# Designing a minibinder against a Photobacterium methyltransferase

The target is methylated-DNA--[protein]-cysteine S-methyltransferase from Photobacterium.

Target sequence: MAVMMYYDVIDTVLGKIYLLADSKGLRQLTVGSAGFCPDSSWEHDPDAMKPYTNQLTEYLSGKRQKFTIPLAPQGTPFQQQVWQTLTEIPFGETFNYQQIADKLGTSNAAPAIGITRNVNPIPIIIPCHRVLNSNNSLCNYRYGQEVVSQLLALESGQLSLIPTIIK

Starting minibinder, the first reference: MSVLEQILAQLSPENREDFLELASNAGEFIIKYENGEEEDFGEEIDEFVNWLIENYGITSKEEAIEALKKRYEEWKAAQ

In silico complex, binder last:
Amino acid sequence: MAVMMYYDVIDTVLGKIYLLADSKGLRQLTVGSAGFCPDSSWEHDPDAMKPYTNQLTEYLSGKRQKFTIPLAPQGTPFQQQVWQTLTEIPFGETFNYQQIADKLGTSNAAPAIGITRNVNPIPIIIPCHRVLNSNNSLCNYRYGQEVVSQLLALESGQLSLIPTIIK
Amino acid sequence: MSVLEQILAQLSPENREDFLELASNAGEFIIKYENGEEEDFGEEIDEFVNWLIENYGITSKEEAIEALKKRYEEWKAAQ
């Protein structure tokens, strides 16, 4: 079945960020390198994507703490439950995997949650950067520890006291 | 009987699809870690494999790792 997919790209301190959505909502966020190419089946439509790109830009500039855009990540029921639970972590706070497992009511599932967090298709907006490893160190699987550190620094209000790190 | 077959036999039918996807995700991470592509994932891989051992009575860590990698390769080939 053909589903019309729309995308746009914004330039940020973190690099280029590509956003992909359809009629159900945002499907994917990719922090791309200079060589990243959108799929040829995606339609570049900045106007359709404006609600998503506006909110992401406001967040990255420090003017937004909550997203109100519809999210439609594709995954199994378990994956969707995990990603939904991640969206409940407040701006500026961090949880470890056991705290996420407790919120889901799936005791002893923390390692499964760790795997699922690392395949999050909409990082930043589904805030996997707010999740710490079991030993409370930073997680860095998708875009590296530098991006995670920058997002946490933005959320802690430390950006005015710490130079922006660009990679 | 393979490690995955042993685990699937212990799962209710409704949980098997979720587990197979999780196994594919874990297999991909293992391969990327072994190739040097995911430097800090070794701890999460170890925690996940130990969790399988503890919850499903798996007796060989090495066989569990190979089964997860095989599952990912089969999933990838079927795409």

All structures here are predicted, and every effect on binding is computed from them rather than measured.

## Mutant 1: E47->D

Problem: E47, in the binder's third helix, hydrogen-bonds to target S134. Predict the direction in which E47->D shifts affinity.

Solution: Upward; predicted affinity rises. D47 gives up the hydrogen bond and rests against target P111, while binder E44 stops packing against target Y97. Aspartate keeps the charge with one less methylene, which may fit better beside the proline. This mutant becomes the reference.

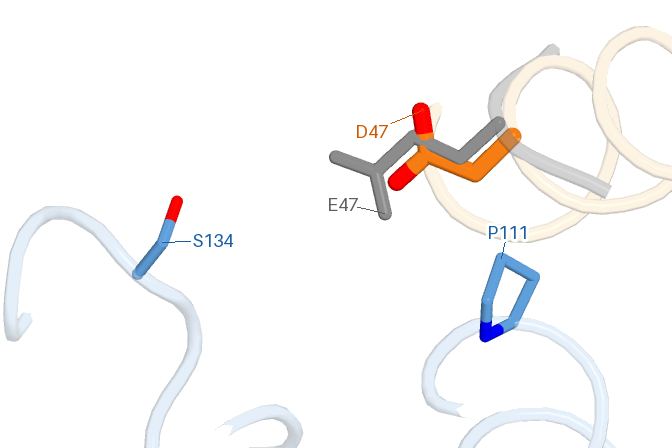
E47->D near target P111 and S134, with the old side chain in gray, the new one in orange and target residues in blue. Only one of the repeated predictions is pictured each time, with dashes for its possible hydrogen bonds; the text follows the consensus of the predictions, so the two can differ.

## Mutant 2: F41->H

Problem: F41, early in the binder's third helix, lies against target N118 and N140. Would swapping the reference for the F41->H mutant improve our binder?

Solution: No, it is a predicted setback. H41 only grazes target N140 and Y141. Its smaller, more polar ring probably covers this surface less well than a hydrophobic side chain. F41 stays.

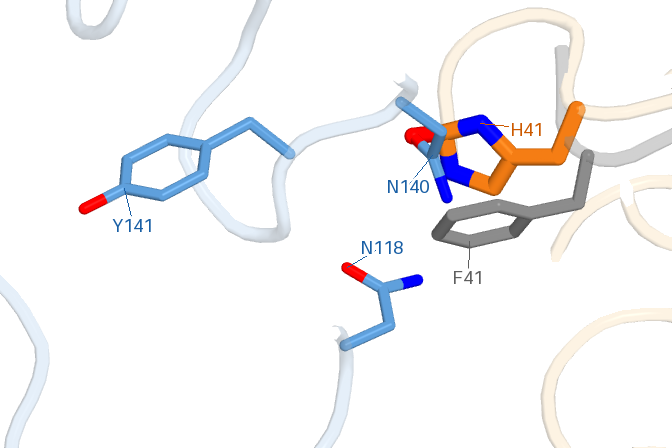
F41->H beside target N118, N140 and Y141.

## Mutant 3: F48->Y

Problem: F48, midway along the binder's third helix, contacts target P111, A112 and I115. Is there any binding benefit from F48->Y?

Solution: None. It is a large predicted liability. Y48 touches the same three residues, but binder L22 loses target A112 and binder D47 loses target P111. The added hydroxyl likely crowds a nonpolar patch and displaces its neighbours. The reference keeps F48.

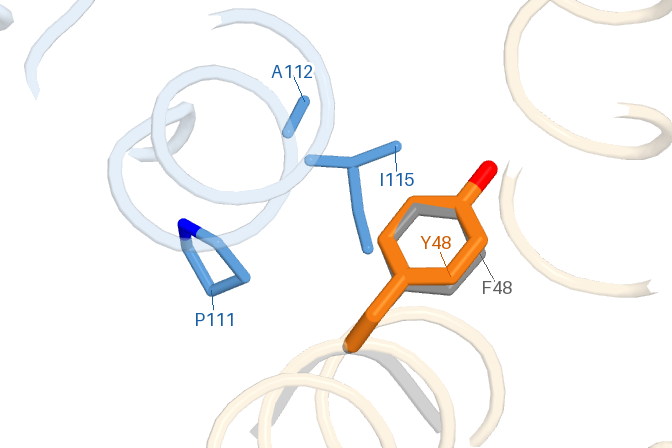
F48->Y with target P111, A112 and I115.

## Mutant 4: L22->I

Problem: L22, in the binder's second helix, sits against target A112 and I115. Which way does L22->I shift affinity?

Solution: Downward; predicted affinity drops sharply. The mutant cannot be placed reliably on the target, so its contacts are unknown. Isoleucine is the same size as leucine but branches closer to the backbone, a shape that may not fit here. L22 is retained.

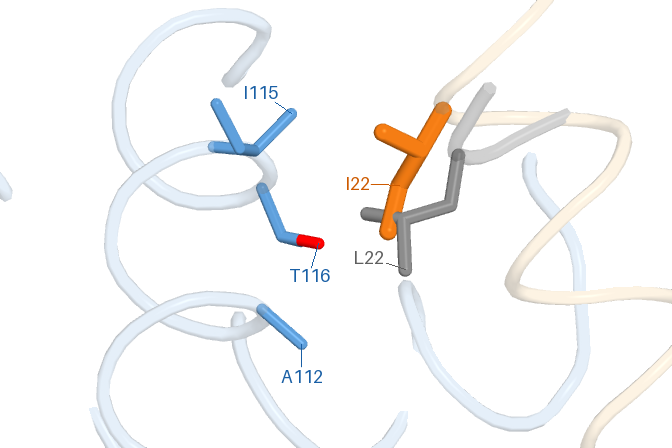
L22->I laid onto the reference's pose, near target A112, I115 and T116.

## Mutant 5: F29->R

Problem: F29, in the binder's second helix, covers target I115, N118 and V119. Would adopting F29->R give us a better binder?

Solution: No, the prediction is a major setback, with no dependable bound arrangement. Arginine puts a flexible, charged chain where a flat ring meets two hydrophobic target side chains, and burying that charge is probably costly. F29 remains.

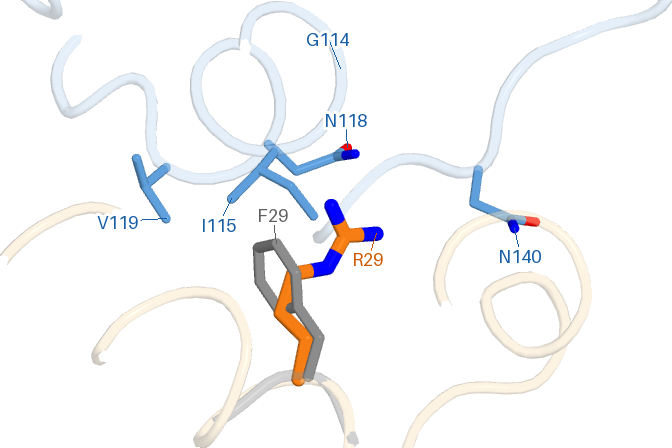
F29->R overlaid on the reference's pose, with target I115, N118 and V119 among the residues drawn.

## Mutant 6: N25->Q

Problem: N25, in the binder's second helix, hydrogen-bonds to target Q79 and touches target V119. Does binding gain anything from N25->Q?

Solution: Nothing. It is a severe liability in the prediction, and the binder's position becomes uncertain. Glutamine keeps the amide but carries it one methylene farther out, which may be too long for a comfortable fit. The reference is unchanged.

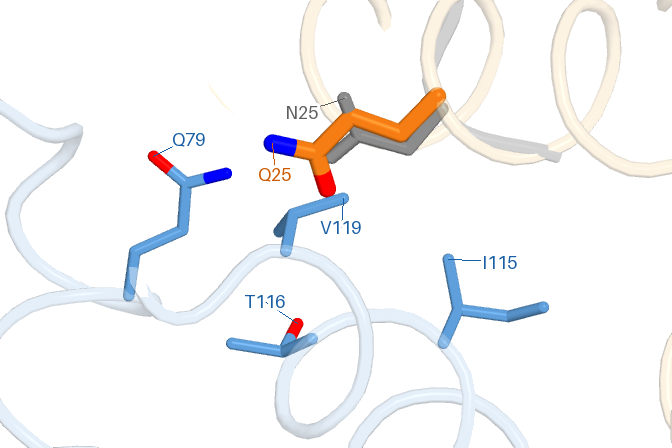
N25->Q laid onto the reference's pose, beside target Q79, I115, T116 and V119.

## Mutant 7: E44->S

Problem: E44, in the binder's third helix, hydrogen-bonds to target Y97 and N140. Predict how E44->S moves affinity.

Solution: Downward; affinity is expected to fall steeply. No trustworthy complex emerges. Serine is probably too short either to keep those bonds or to supply packing in their place, and it also favors helices less than glutamate does. The replacement is not kept.

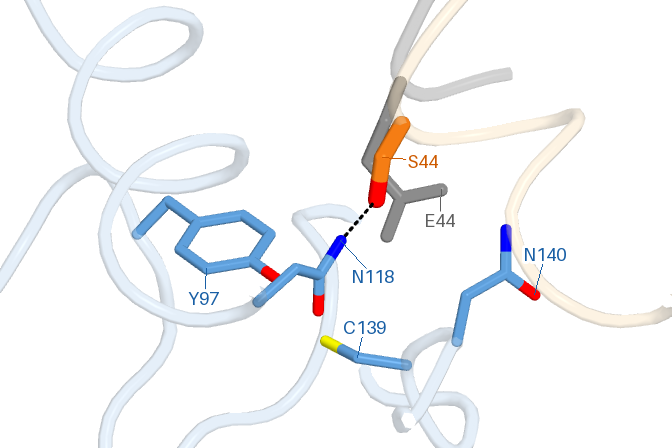
E44->S near target Y97, N118, C139 and N140.

## Mutant 8: N25->T

Problem: Binder N25 has a polar partner in target Q79 and a nonpolar neighbour in target V119. Would trading the reference for the N25->T mutant be an improvement?

Solution: No, it is a large computed setback, and the mode of binding is unresolved. Threonine can form hydrogen bonds, but its short, branched side chain may not reach Q79 and may sit poorly in the helix. N25 stays.

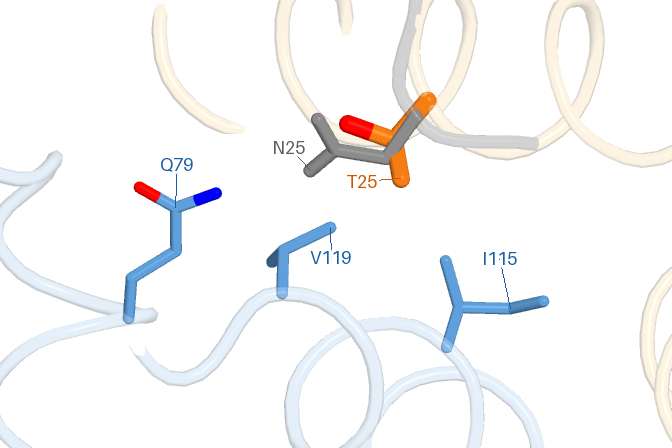
N25->T with target Q79, I115 and V119.

## Mutant 9: L22->F

Problem: Binder L22 meets the hydrophobic side chains of target A112 and I115. Any binding benefit from L22->F?

Solution: None. Predicted binding is far worse, and no reliable placement is found. The rigid ring may be too bulky. Together with the isoleucine result, this suggests that the site selects for shape as well as hydrophobicity. The reference keeps L22.

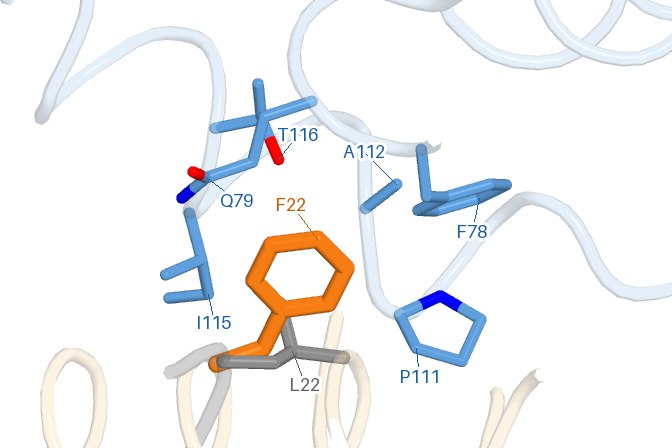
L22->F among target F78, Q79, P111, A112, I115 and T116.

## Mutant 10: W51->E

Problem: W51, in the binder's third helix, hydrogen-bonds to the backbone of target N108 and lies over target P111 and A112. In which direction does W51->E shift affinity?

Solution: Downward; modelled affinity drops greatly, and the complex is too uncertain to read contacts from. Glutamate has neither the broad ring nor the NH donor of tryptophan, so it probably forfeits both the packing and the bond. W51 is retained.

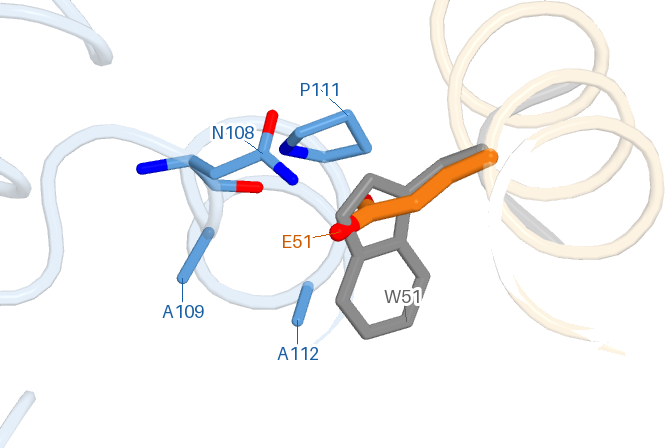
W51->E overlaid on the reference's pose, near target N108, A109, P111 and A112.

## Mutant 11: E44->L

Problem: In the reference, binder E44 makes its hydrogen bonds to target Y97 and N140. Would switching to the E44->L mutant improve our binder?

Solution: Yes, it is a large predicted improvement. L44 abandons both bonds and settles against target G114 and I115. Glycine has no side chain, so it likely leaves a hollow on the target helix that leucine can fill and serine cannot. That buried nonpolar surface appears to be worth more than hydrogen bonds for which water competes. This mutant, carrying D47 and L44, becomes the reference.

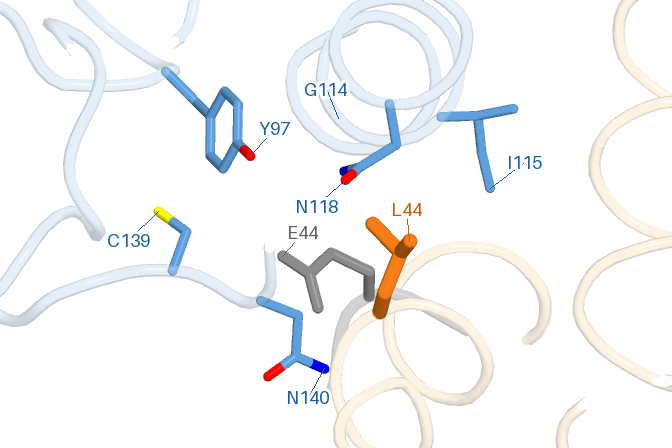
E44->L with target Y97, G114, I115, N118, C139 and N140.

## Mutant 12: F41->L

Problem: Binder F41 now contacts target N118, N140 and Y141. Does F41->L bring any binding benefit?

Solution: No benefit and no harm are predicted. L41 keeps only target Y141, but binder E28 gains a hydrogen bond to that tyrosine, binder F29 leans against it, and binder D40 hydrogen-bonds to target Q145. These gains may offset the lost ring contacts. Unlike histidine, leucine also keeps the position hydrophobic. The reference retains F41.

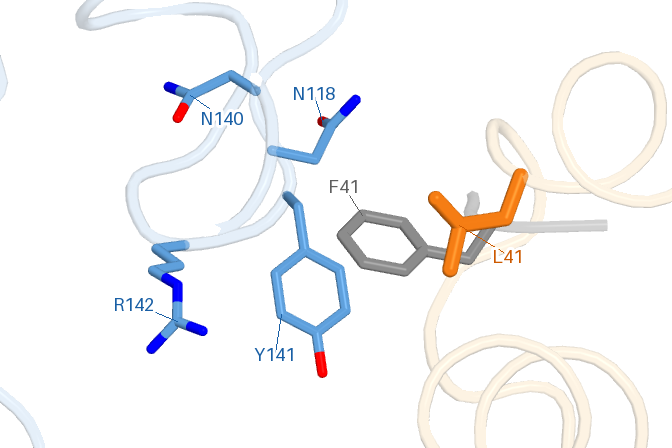
F41->L beside target N118, N140, Y141 and R142.

## Mutant 13: S24->K

Problem: S24, in the binder's second helix, makes no consistent contact with the target. Predict the direction in which S24->K shifts affinity.

Solution: Upward; affinity is expected to rise. K24 has no regular partner on the target either, so the contacts do not explain the gain. Lysine favors helices more than serine does and might steady this acidic binder, but that is conjecture. K24 joins D47 and L44 in the reference.

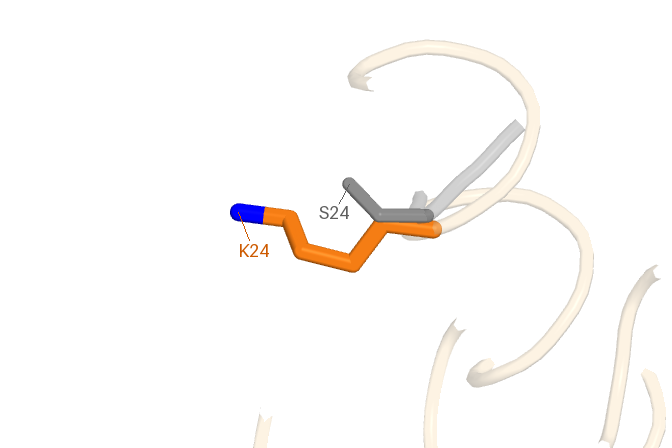
S24->K, with no target residue close enough to be drawn.

## Mutant 14: L44->E

Problem: Binder L44 rests on target G114 and I115. Would the L44->E mutant, which restores the starting residue with K24 now present, improve on the reference?

Solution: No, it is a major predicted setback. E44 hydrogen-bonds to target Y97 and forms a salt bridge with target R117, while binder F41 loses target Y141. Even a charge pair seems unable to repay the loss of leucine's packing, perhaps because glutamate must shed water to form it. L44 stays.

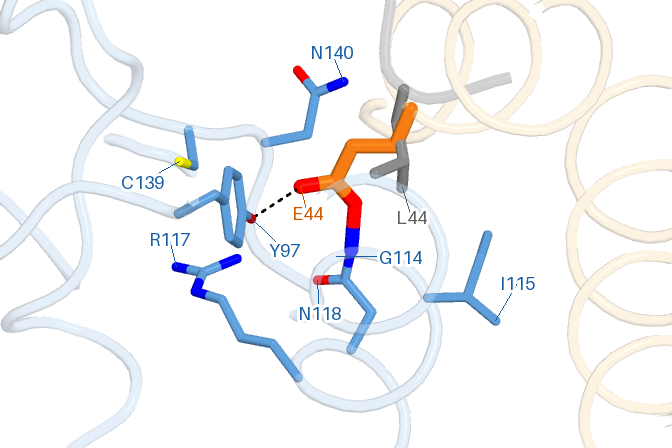
L44->E with target residues including Y97, G114, I115 and R117.

## Mutant 15: N25->Q alongside K24 and L44

Problem: Binder N25 still bonds to target Q79 and touches target V119. With K24 and L44 in place, is there any binding benefit from N25->Q?

Solution: None. It is a predicted liability, though a milder one than before. Q25 keeps both interactions, so the contacts alone do not account for the decline. The improved reference may hold the complex together while the longer side chain pays a price in strain or lost flexibility. N25 remains.

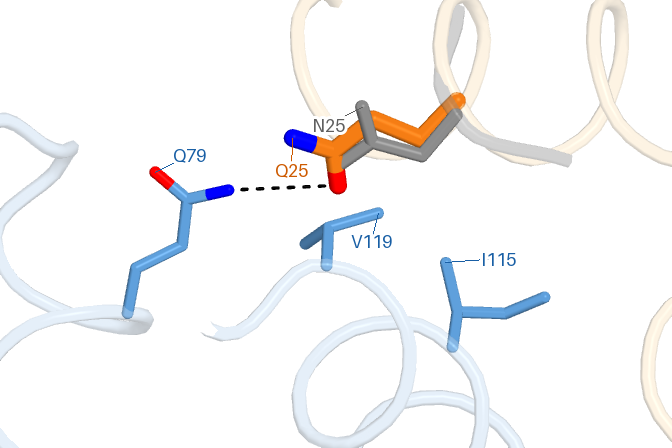
N25->Q near target Q79, I115 and V119.

## Mutant 16: L44->Y

Problem: Binder L44 makes nonpolar contact with target G114 and I115. Which way does L44->Y move affinity?

Solution: Downward; computed affinity falls sharply. Y44 touches target Y97, G114, I115 and N118 and hydrogen-bonds to the last of these. Binder E43 also gains contact with target N133 and a hydrogen bond to the backbone of target S134. However, binder N25 loses its bond to target Q79, and binder F29 comes away from target I115 and N118. The large ring probably acts as a wedge, adding local contacts while lifting the second helix. The reference keeps L44.

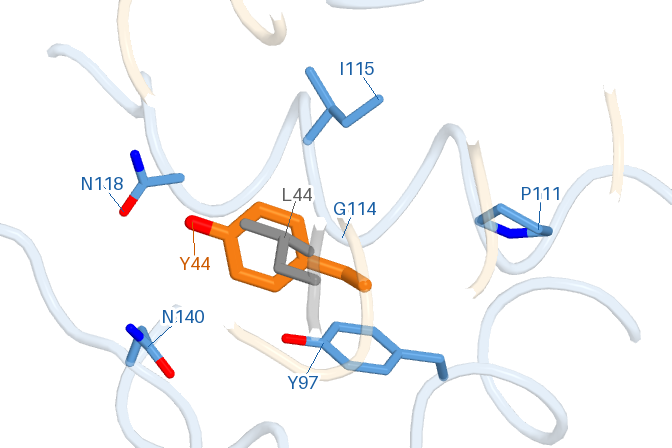
L44->Y among target Y97, P111, G114, I115, N118 and N140.

## The design with S24->K, E44->L and E47->D

The best design overall is mutant 13. It has a confidently modelled interface and is predicted to bind far better than the start.

Final sequence: MSVLEQILAQLSPENREDFLELAKNAGEFIIKYENGEEEDFGELIDDFVNWLIENYGITSKEEAIEALKKRYEEWKAAQ

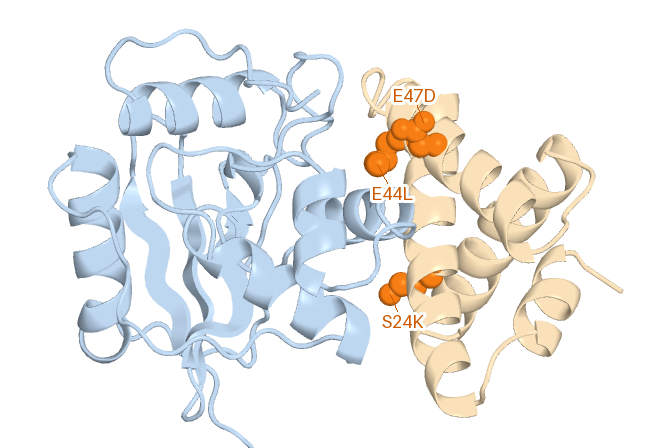
The whole final complex, with the target in pale blue, the binder in pale orange and side chains that differ from the start as orange spheres.

## What this target wants from a binder

The predictions favor a closely fitted hydrophobic face against the target helix running from P111 to V119. Binder L22, F29, L44 and F48 all converge on target I115. Of the residues tried, leucine is preferred at 22 and 44, and phenylalanine at 29 and 48. Tryptophan at binder position 51 extends this face over target P111 and A112 and bonds to the backbone of target N108.

Around that core, the predictions favor asparagine at binder position 25, facing target Q79, and aspartate over glutamate at 47. Binder position 41 accepts phenylalanine or leucine near target Y141 but does worse with histidine. Lysine at 24 helps without an evident contact.

The predictions argue against charge at binder positions 29, 44 and 51, a hydroxyl on the ring at 48, altered branching or extra bulk at 22, and a longer or shorter reach at 25. At 44, avoid both a very small side chain and a large polar ring. A medium-sized nonpolar residue is expected to serve better there than one that makes more hydrogen bonds.